Side-chain replacements in a nanobody directed at an AttH domain-containing protein

The target, possibly a single domain of the full protein: MQENGLPTQVSLKEDAYHYKYSLDGINDNLYTEWWYFNVYNEGRQFLVCYLLFDPGNLTGIGDAEVHAVVYDGMPLIGFTSTSVSNFTADYEKPNVTIGSNTLLALNDTTFVVNGSCYDIYQNIPIQWNLTYILDVGSWFGAPEPMLAGHRPDDWMQWLSYMTGANVHGTITIGGTTYDMSGRGYHDHNWGESL

The starting nanobody: QVQLQESGGGLVQAGGSLRLSCAKSGRIPLIDAAGWFRQAPGKEREFVAAIKWRDGSTNYADSVKGRFTILRDKGMNTAYLQMNSLEPEDTAVYYCAAGLMGGDGEPFFVFWGQGTQVTVSS

The two are predicted to dock like this:
Amino acid sequence: MQENGLPTQVSLKEDAYHYKYSLDGINDNLYTEWWYFNVYNEGRQFLVCYLLFDPGNLTGIGDAEVHAVVYDGMPLIGFTSTSVSNFTADYEKPNVTIGSNTLLALNDTTFVVNGSCYDIYQNIPIQWNLTYILDVGSWFGAPEPMLAGHRPDDWMQWLSYMTGANVHGTITIGGTTYDMSGRGYHDHNWGESL
Amino acid sequence: QVQLQESGGGLVQAGGSLRLSCAKSGRIPLIDAAGWFRQAPGKEREFVAAIKWRDGSTNYADSVKGRFTILRDKGMNTAYLQMNSLEPEDTAVYYCAAGLMGGDGEPFFVFWGQGTQVTVSS
Repeated sequence: MQENGLPTQVSLKEDAYHYKYSLDGINDNLYTEWWYFNVYNEGRQFLVCYLLFDPGNLTGIGDAEVHAVVYDGMPLIGFTSTSVSNFTADYEKPNVTIGSNTLLALNDTTFVVNGSCYDIYQNIPIQWNLTYILDVGSWFGAPEPMLAGHRPDDWMQWLSYMTGANVHGTITIGGTTYDMSGRGYHDHNWGESL
Repeated sequence: QVQLQESGGGLVQAGGSLRLSCAKSGRIPLIDAAGWFRQAPGKEREFVAAIKWRDGSTNYADSVKGRFTILRDKGMNTAYLQMNSLEPEDTAVYYCAAGLMGGDGEPFFVFWGQGTQVTVSS
């Protein structure tokens, strides 16, 4: 048993979609779940988050979102969203589609992360095509997420499938393509919290 | 869409205390850090303090260590800067900022408030 009682390897199913297993009749309309990826290459940061809010549309304003950030001293902040009718997420392995944006586990060690959106201030297109290859021994997230809010029924879980990854691929900003091969990280949160 | 709103600034005598607040509105799913920066007349904006939301770890500029404390509420909605033993040199516009964690393990700040004036009279 590992020091914190968690397994040494998180399974693909544990890193898959959790919505239906999380329904308890309390604040289900506040459900959110996201998969987070980052990569660093020679002073340039790229981060992307595939997020589902209220995927059962209990509030009438449920959506699926992609948030992307590029930073090299000046940030570009990308965003796109779609209705709940235009996403899919798999319960057996990481396989999420939000519009044309995709995140797919090819196998236990390799994830493909692709998409595009526009910077919210200048409407600059941002595109990414990245492959994450597990490098640092597959690792689990914290036993209790610290991101949960302060209300009595708020909760948030956290899992890190890739505490370290070798990343290969590119980002394209306004028509210019940059190599983003470097070191990366992937984690995953889900819960019912403001 | 995302807005940061500072409050708590004002005029205070040297040796006094102030508490600044930074409230976040709008949804920012990737925010992992809060920070405070300041800009005195005729000087460049400088870092004051930062806190990571997930583990509560803090970092301070040398000029404020022991006098200023950055605090967070649970749920990532409000950050505070408690300023004690204020000196005239602390006079500045104070800006709160929201940050993301970089792949190098250091936060970088992308969302900024409008600023609040702190004036320390001798």

The site lay mainly on the target's strands, where hydrophobic and aromatic residues (W34, Y36, L47, C49, L51, F53, V69, Y71, I77) sat among polar ones (Q45, H67) and acids (D63, E65, D187), with a loop from M146 to H150 also contributing. The nanobody approached it chiefly through CDR1 and CDR3. Residues are numbered sequentially along each chain, not by an antibody scheme, and replacements always refer to the binder. All structures and binding outcomes came from prediction, and nothing was measured.

Step 1. D55A removed an acid from CDR2 that had no stable target contact. The modelled interface improved, and this design became the running best. A55 only grazed target W158, but binder R54 gained a hydrogen bond to target N189, and binder G75 a backbone one to target A148. Removing a neighbouring negative charge may have freed R54 to engage the target.

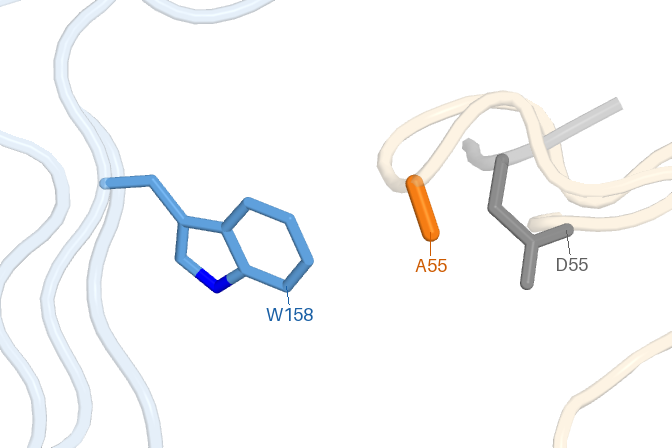
D55A beside target W158, with the old side chain gray, the new one orange and the target blue. Each close-up shows one of several predicted models, with close polar atoms joined by dashes; the text goes by what most predictions agree on, which may be fewer bonds.

Step 2. P107E replaced a CDR3 proline that made no lasting contact. The variant underperformed in silico and was dropped. E107 merely brushed target Y71, while binder M101 and G103 lost backbone hydrogen bonds to target Y36 and Q45. In this background, the proline may have helped hold the loop in shape.

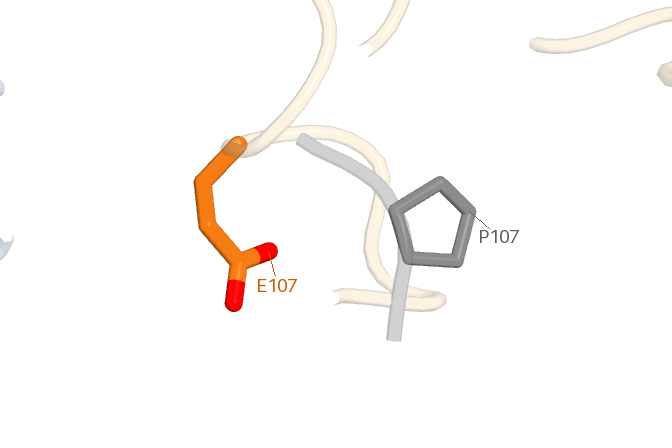
P107E, with the old binder laid onto the new pose and no target residue near enough to draw.

Step 3. I28N+L100V+P107E changed I28 in CDR1 and P107, both without stable contacts, and L100 in CDR3, which touched target L47 and V69. The result was a better predicted binder, and all three replacements entered the running best. N28 met target H67, V100 lay against V69 and I77, and E107 reached M74, although binder R54 lost its bonds to target D187 and N189. Since P107E alone had been unfavourable, the gain probably depended on one or both companions.

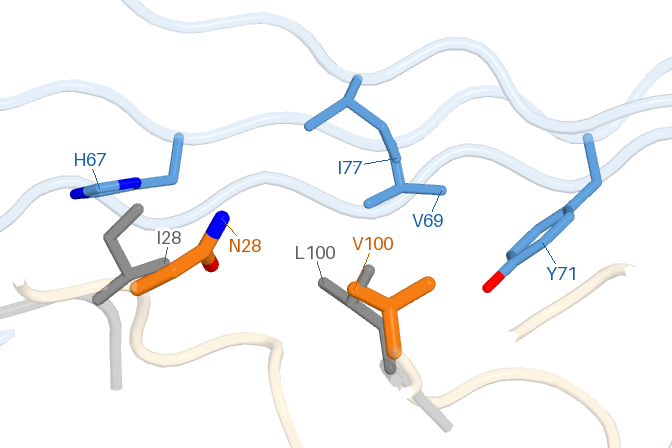
L100V and I28N near target H67, V69, Y71 and I77, with the old binder laid onto the new pose.

Step 4. R27K+L30P+F108L altered R27, which lay on target L51 and F53 and formed a salt bridge with E65; L30, which nestled among target Y36, L47, H67, A68 and V69; and F108, which touched target Y71. The modelled interaction got far weaker, and the variant was discarded. It could not be placed reliably. Lysine kept the charge, but proline lacks leucine's reach and constrains the backbone, so L30P was one plausible cause.

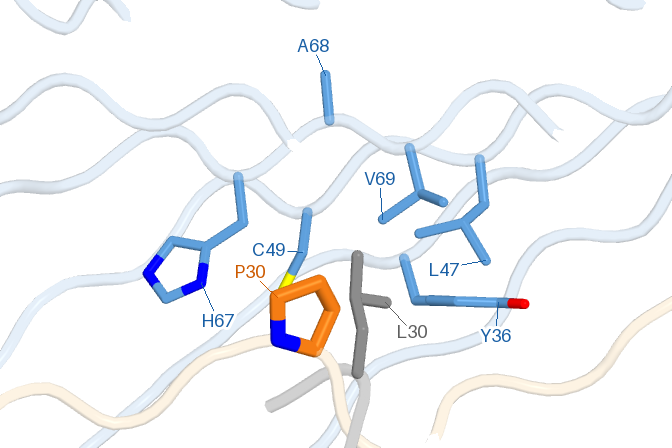
L30P among target Y36, L47, C49, H67, A68 and V69.

Step 5. R54N+E107D shortened residues that touched target M146 and M74, respectively. The pair was predicted to be damaging and was not kept. Neither new side chain held a contact, and binder L30 lost target V69. Both may have been too short to reach their partners.

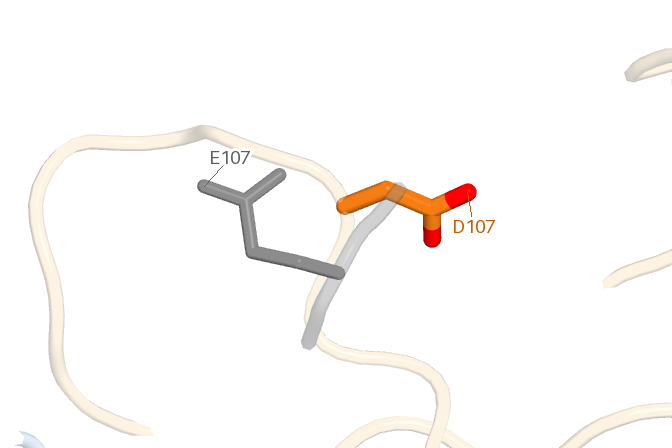
E107D, with the old binder laid onto the new pose and no target residue within drawing range.

Step 6. P29L+E107K replaced the CDR1 proline seated against target W34, C49, L51 and H67, and reversed the charge beside target M74. The variant underperformed badly in silico, leaving the running best unchanged. No dependable pose emerged. Leucine may have lacked the compact, rigid shape needed at position 29, though the charge reversal could also have contributed.

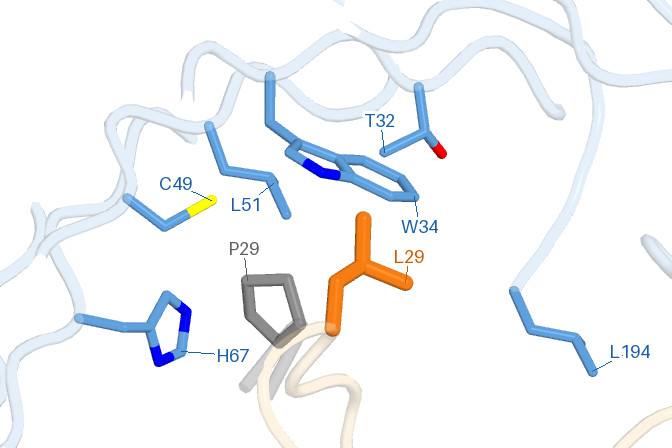
P29L near target W34, C49, L51 and H67, with the variant laid onto the earlier design's pose.

Step 7. P29E+L30I+F108K changed both CDR1 residues on the hydrophobic patch around target L47, C49 and L51, and the phenylalanine at target Y71. The modelled interface deteriorated sharply, and the variant was rejected. E29 touched target T32, W34 and L51, I30 retained only H67, and K108 stayed at Y71. An acid on a nonpolar surface and an isomer branching closer to the backbone probably both fitted poorly.

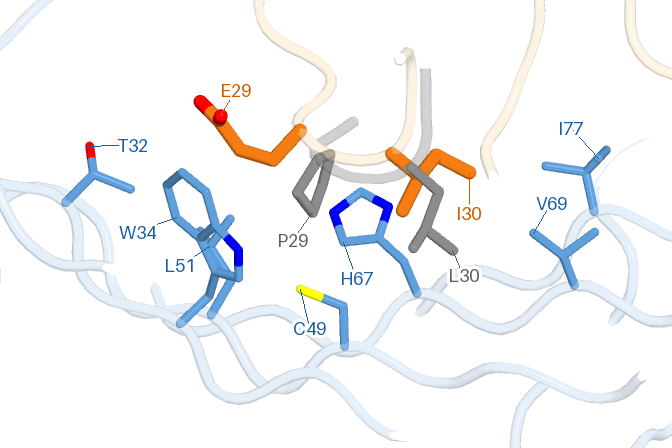
L30I and P29E with target T32, W34, C49, L51, H67, V69 and I77.

Step 8. R27H+L30A+V100I altered the arginine paired with target E65, the leucine between target Y36 and V69, and the valine on target V69 and I77. This was a much poorer predicted binder and was set aside. Its position on the target remained uncertain. Histidine is short and mostly neutral, and alanine fills little space, so both the salt bridge and the hydrophobic fit may have suffered.

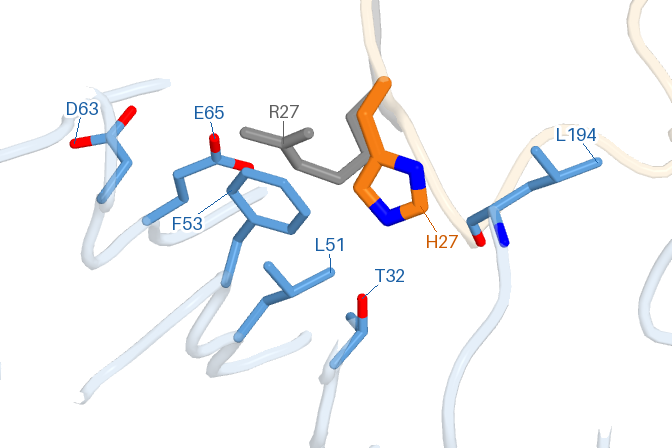
R27H near target L51, F53, D63 and E65, with the variant laid onto the earlier design's pose.

Step 9. L30I+E107D made conservative changes to the leucine on the target's Y36 and V69 patch and the glutamate at target M74. They were predicted to be severely damaging and were dropped. I30 kept target L47 and H67 but lost Y36, A68 and V69, and D107 had no stable partner. As in step 7, isoleucine covered less of the patch, suggesting that shape mattered as well as hydrophobicity.

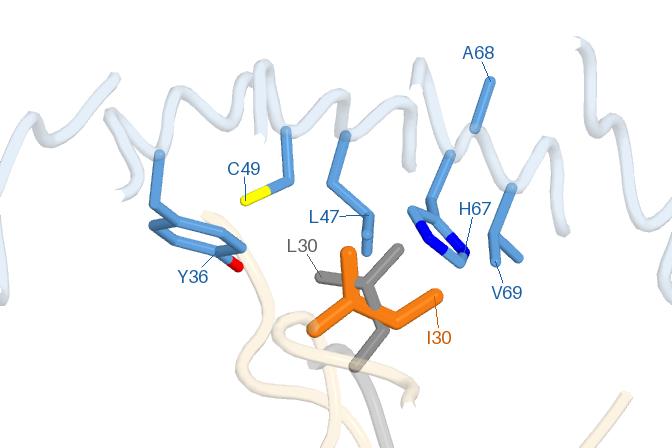
L30I against target Y36, L47, C49, H67, A68 and V69.

Step 10. R27T+E107K replaced the arginine spanning target L51, F53 and E65 and the glutamate touching target M74. The modelled interaction became much weaker, so the running best stood. No trustworthy pose was found. Threonine could not have supplied the salt bridge, but the effect of E107K was not separated from that loss.

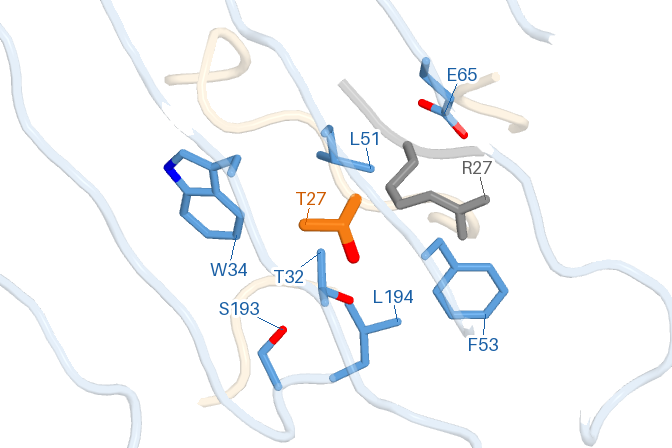
R27T with target T32, W34, L51, F53 and E65.

Step 11. N28F put an aromatic ring in place of the asparagine touching target H67. The variant underperformed in silico and was not retained. F28 reached target V69 and I77 as well as H67, while binder R27 left target L51 and gained a salt bridge with D63. The ring may have nudged CDR1 aside, but these contacts did not clearly explain the decline.

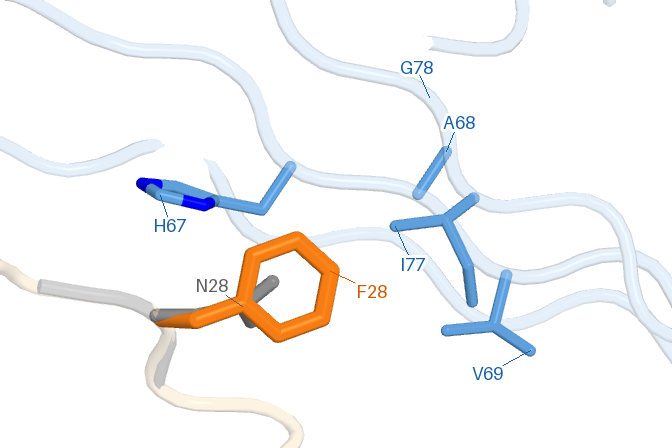
N28F beside target H67, A68, V69, I77 and G78.

Step 12. F109Y+F111I changed two CDR3 phenylalanines, the first without a stable contact and the second resting on target I77 and I120. The pair was predicted to be advantageous and joined the running best. Y109 still had no partner, and I111 kept only I77. Elsewhere, binder L30 added target V48, and binder R54 regained target W158 and its salt bridge with D187, though binder G102 and V110 lost backbone hydrogen bonds. The benefit may have been indirect, and neither replacement could be credited alone.

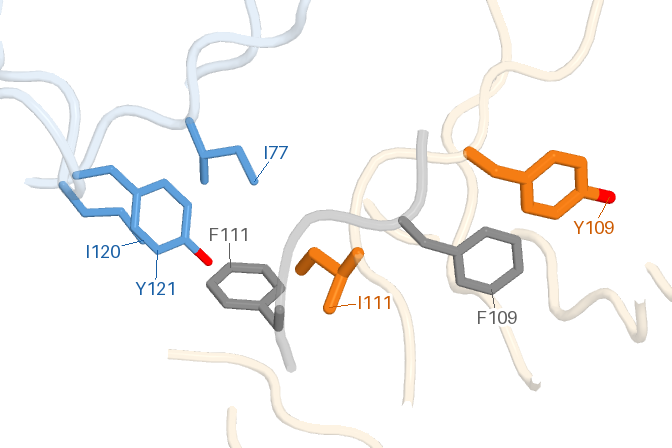
F111I and F109Y near target I77, I120 and Y121.

Step 13. P29W+V100I+V110L enlarged the proline at target W34 and L51, the valine now on target L47 and V69, and the valine on target P75 and I77. The modelled interface deteriorated greatly, and the variant was abandoned. It had no reliable pose. Crowding was a plausible cause, especially with tryptophan in the proline's place.

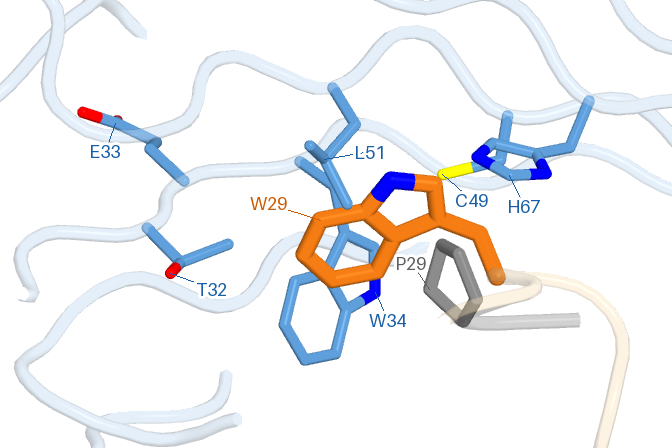
P29W near target W34, C49, L51 and H67, with the variant laid onto the earlier design's pose.

Step 14. N28H+D104Y+I111L altered N28 at target H67, I111 at target I77, and D104, which lay against target Y40 and hydrogen-bonded to Q45. The outcome was a far poorer predicted binder, which was not kept. The model could not settle on a placement. A bulky tyrosine may have disrupted the bond to Q45, although any of the three could have contributed.

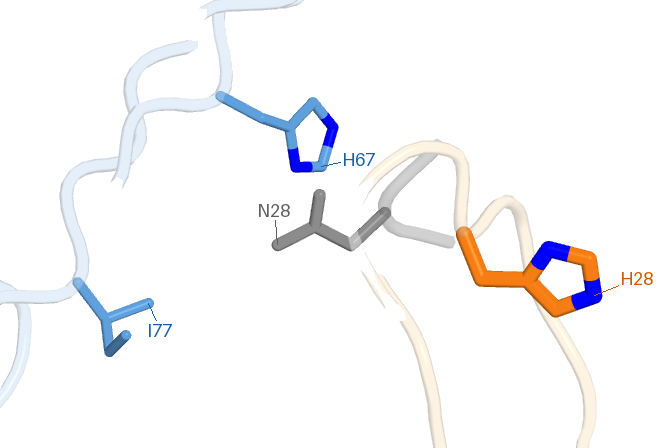
N28H beside target H67 and I77.

Step 15. R27V+N28T+V100I changed the residues that touched target E65, H67 and V69, respectively. The variant fell far short in silico and was discarded. Its pose was undetermined. Valine had neither arginine's charge nor its length, a likely handicap, but V100I had also featured in the losses of steps 8 and 13.

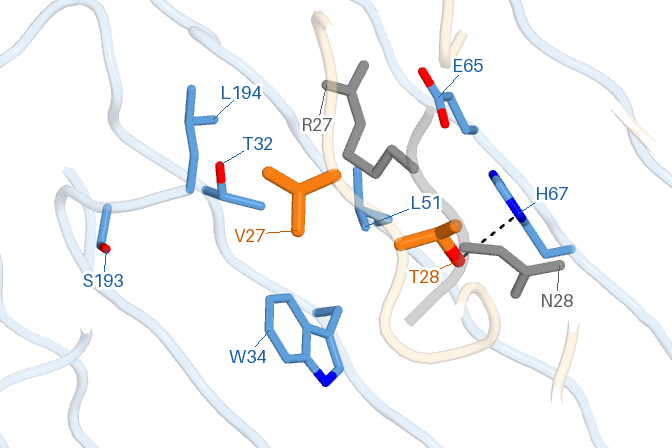
R27V and N28T with target T32, W34, L51, E65 and H67.

Step 16. P29M+L30R replaced the CDR1 pair that covered the target's strands from W34 to V69. The modelled interaction weakened greatly, and the running best was retained. The binder shifted, with M29 only skimming target H67 and V69, and R30 touching Y36 and forming a salt bridge with D187. The new ion pair apparently could not make up for the lost hydrophobic fit.

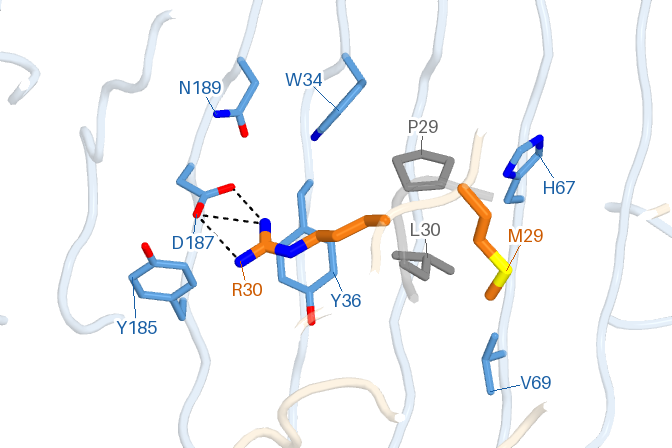
L30R and P29M with target W34, Y36, H67, V69 and D187.

Step 17. L30D+G103L+I111V altered the leucine on the target's hydrophobic patch, the glycine whose backbone bonded to target Q45, and the isoleucine on target I77. The combination was predicted to be highly damaging and was rejected. No credible pose resulted. Burying aspartate against nonpolar residues would be costly, and leucine may have restricted the loop at position 103.

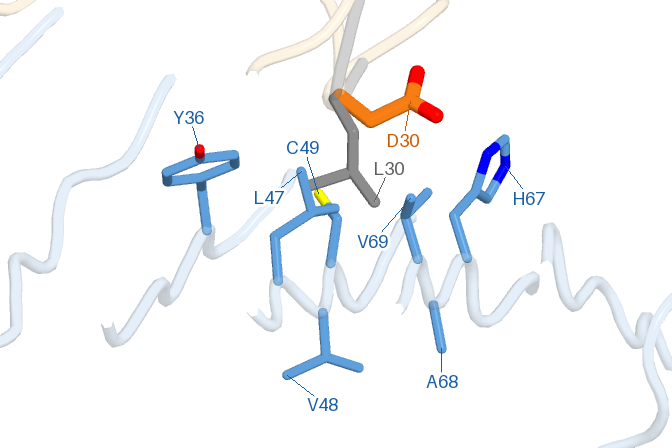
L30D among target Y36, L47, V48, C49, H67, A68 and V69.

Step 18. G103D+D104F+I111E replaced both residues hydrogen-bonded to target Q45 and the isoleucine on target I77. The variant underperformed heavily in silico and was dropped. It too lacked a dependable placement. Phenylalanine cannot make aspartate's side-chain hydrogen bond and glutamate suits a nonpolar partner poorly, so several contacts may have failed together.

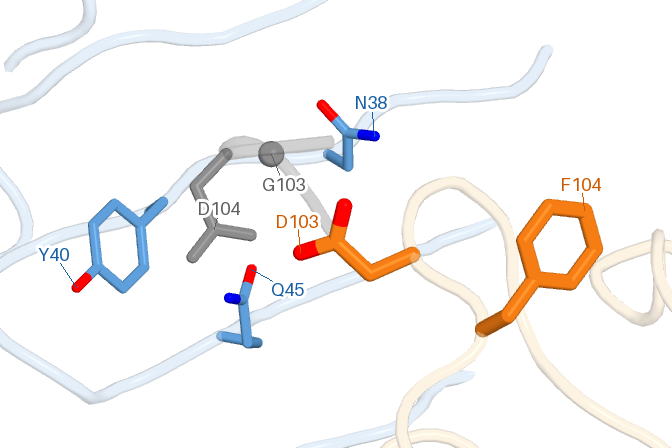
G103D and D104F near target N38, Y40 and Q45, with the variant laid onto the earlier design's pose.

The best design overall came from step 12 and carried I28N+D55A+L100V+P107E+F109Y+F111I. It was a far better predicted binder than the start, with a confidently modelled interface.

Its sequence: QVQLQESGGGLVQAGGSLRLSCAKSGRNPLIDAAGWFRQAPGKEREFVAAIKWRAGSTNYADSVKGRFTILRDKGMNTAYLQMNSLEPEDTAVYYCAAGVMGGDGEEFYVIWGQGTQVTVSS

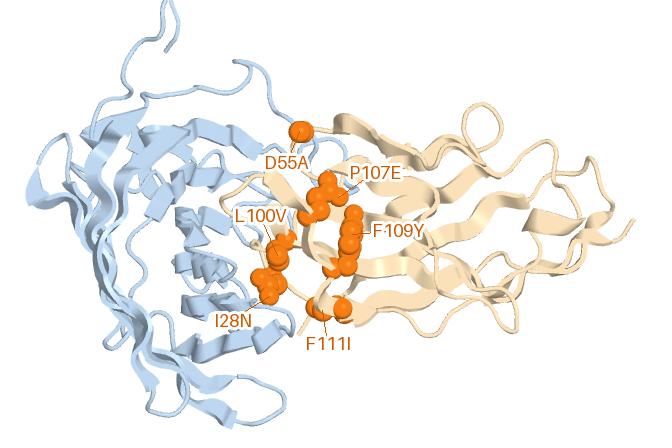
The whole final complex, with the target pale blue, the binder pale orange and the side chains that differ from the start as orange spheres.

For this target, the predictions favoured a CDR1 built on R27, P29 and L30: a long cation reaching across target L51 and F53 to E65, a compact ring against W34 and C49, and a leucine filling the patch from Y36 to V69. Every variant that changed any of them fared far worse, though always with more than one replacement present. Between them, at binder position 28, asparagine was preferred to phenylalanine.

In CDR3, the favoured design placed modest aliphatic side chains (V100, V110, I111) on target L47, V69, P75 and I77, an aromatic F108 on Y71, and G103 and D104 in hydrogen bonds with Q45. In CDR2, it kept a long, positive R54 for target D187 and N189, with alanine preferred to aspartate next door. Binder framework residues 72 to 77 met target L147, A148 and H150 but were never varied.

The predictions argued against charges on the hydrophobic patch, bulky residues at binder positions 28, 29, 103 and 104, and the assumption that a similar residue, such as isoleucine for L30, would fit equally well. The predicted gains all came from steps that left the main contacting residues of CDR1 intact and adjusted their surroundings.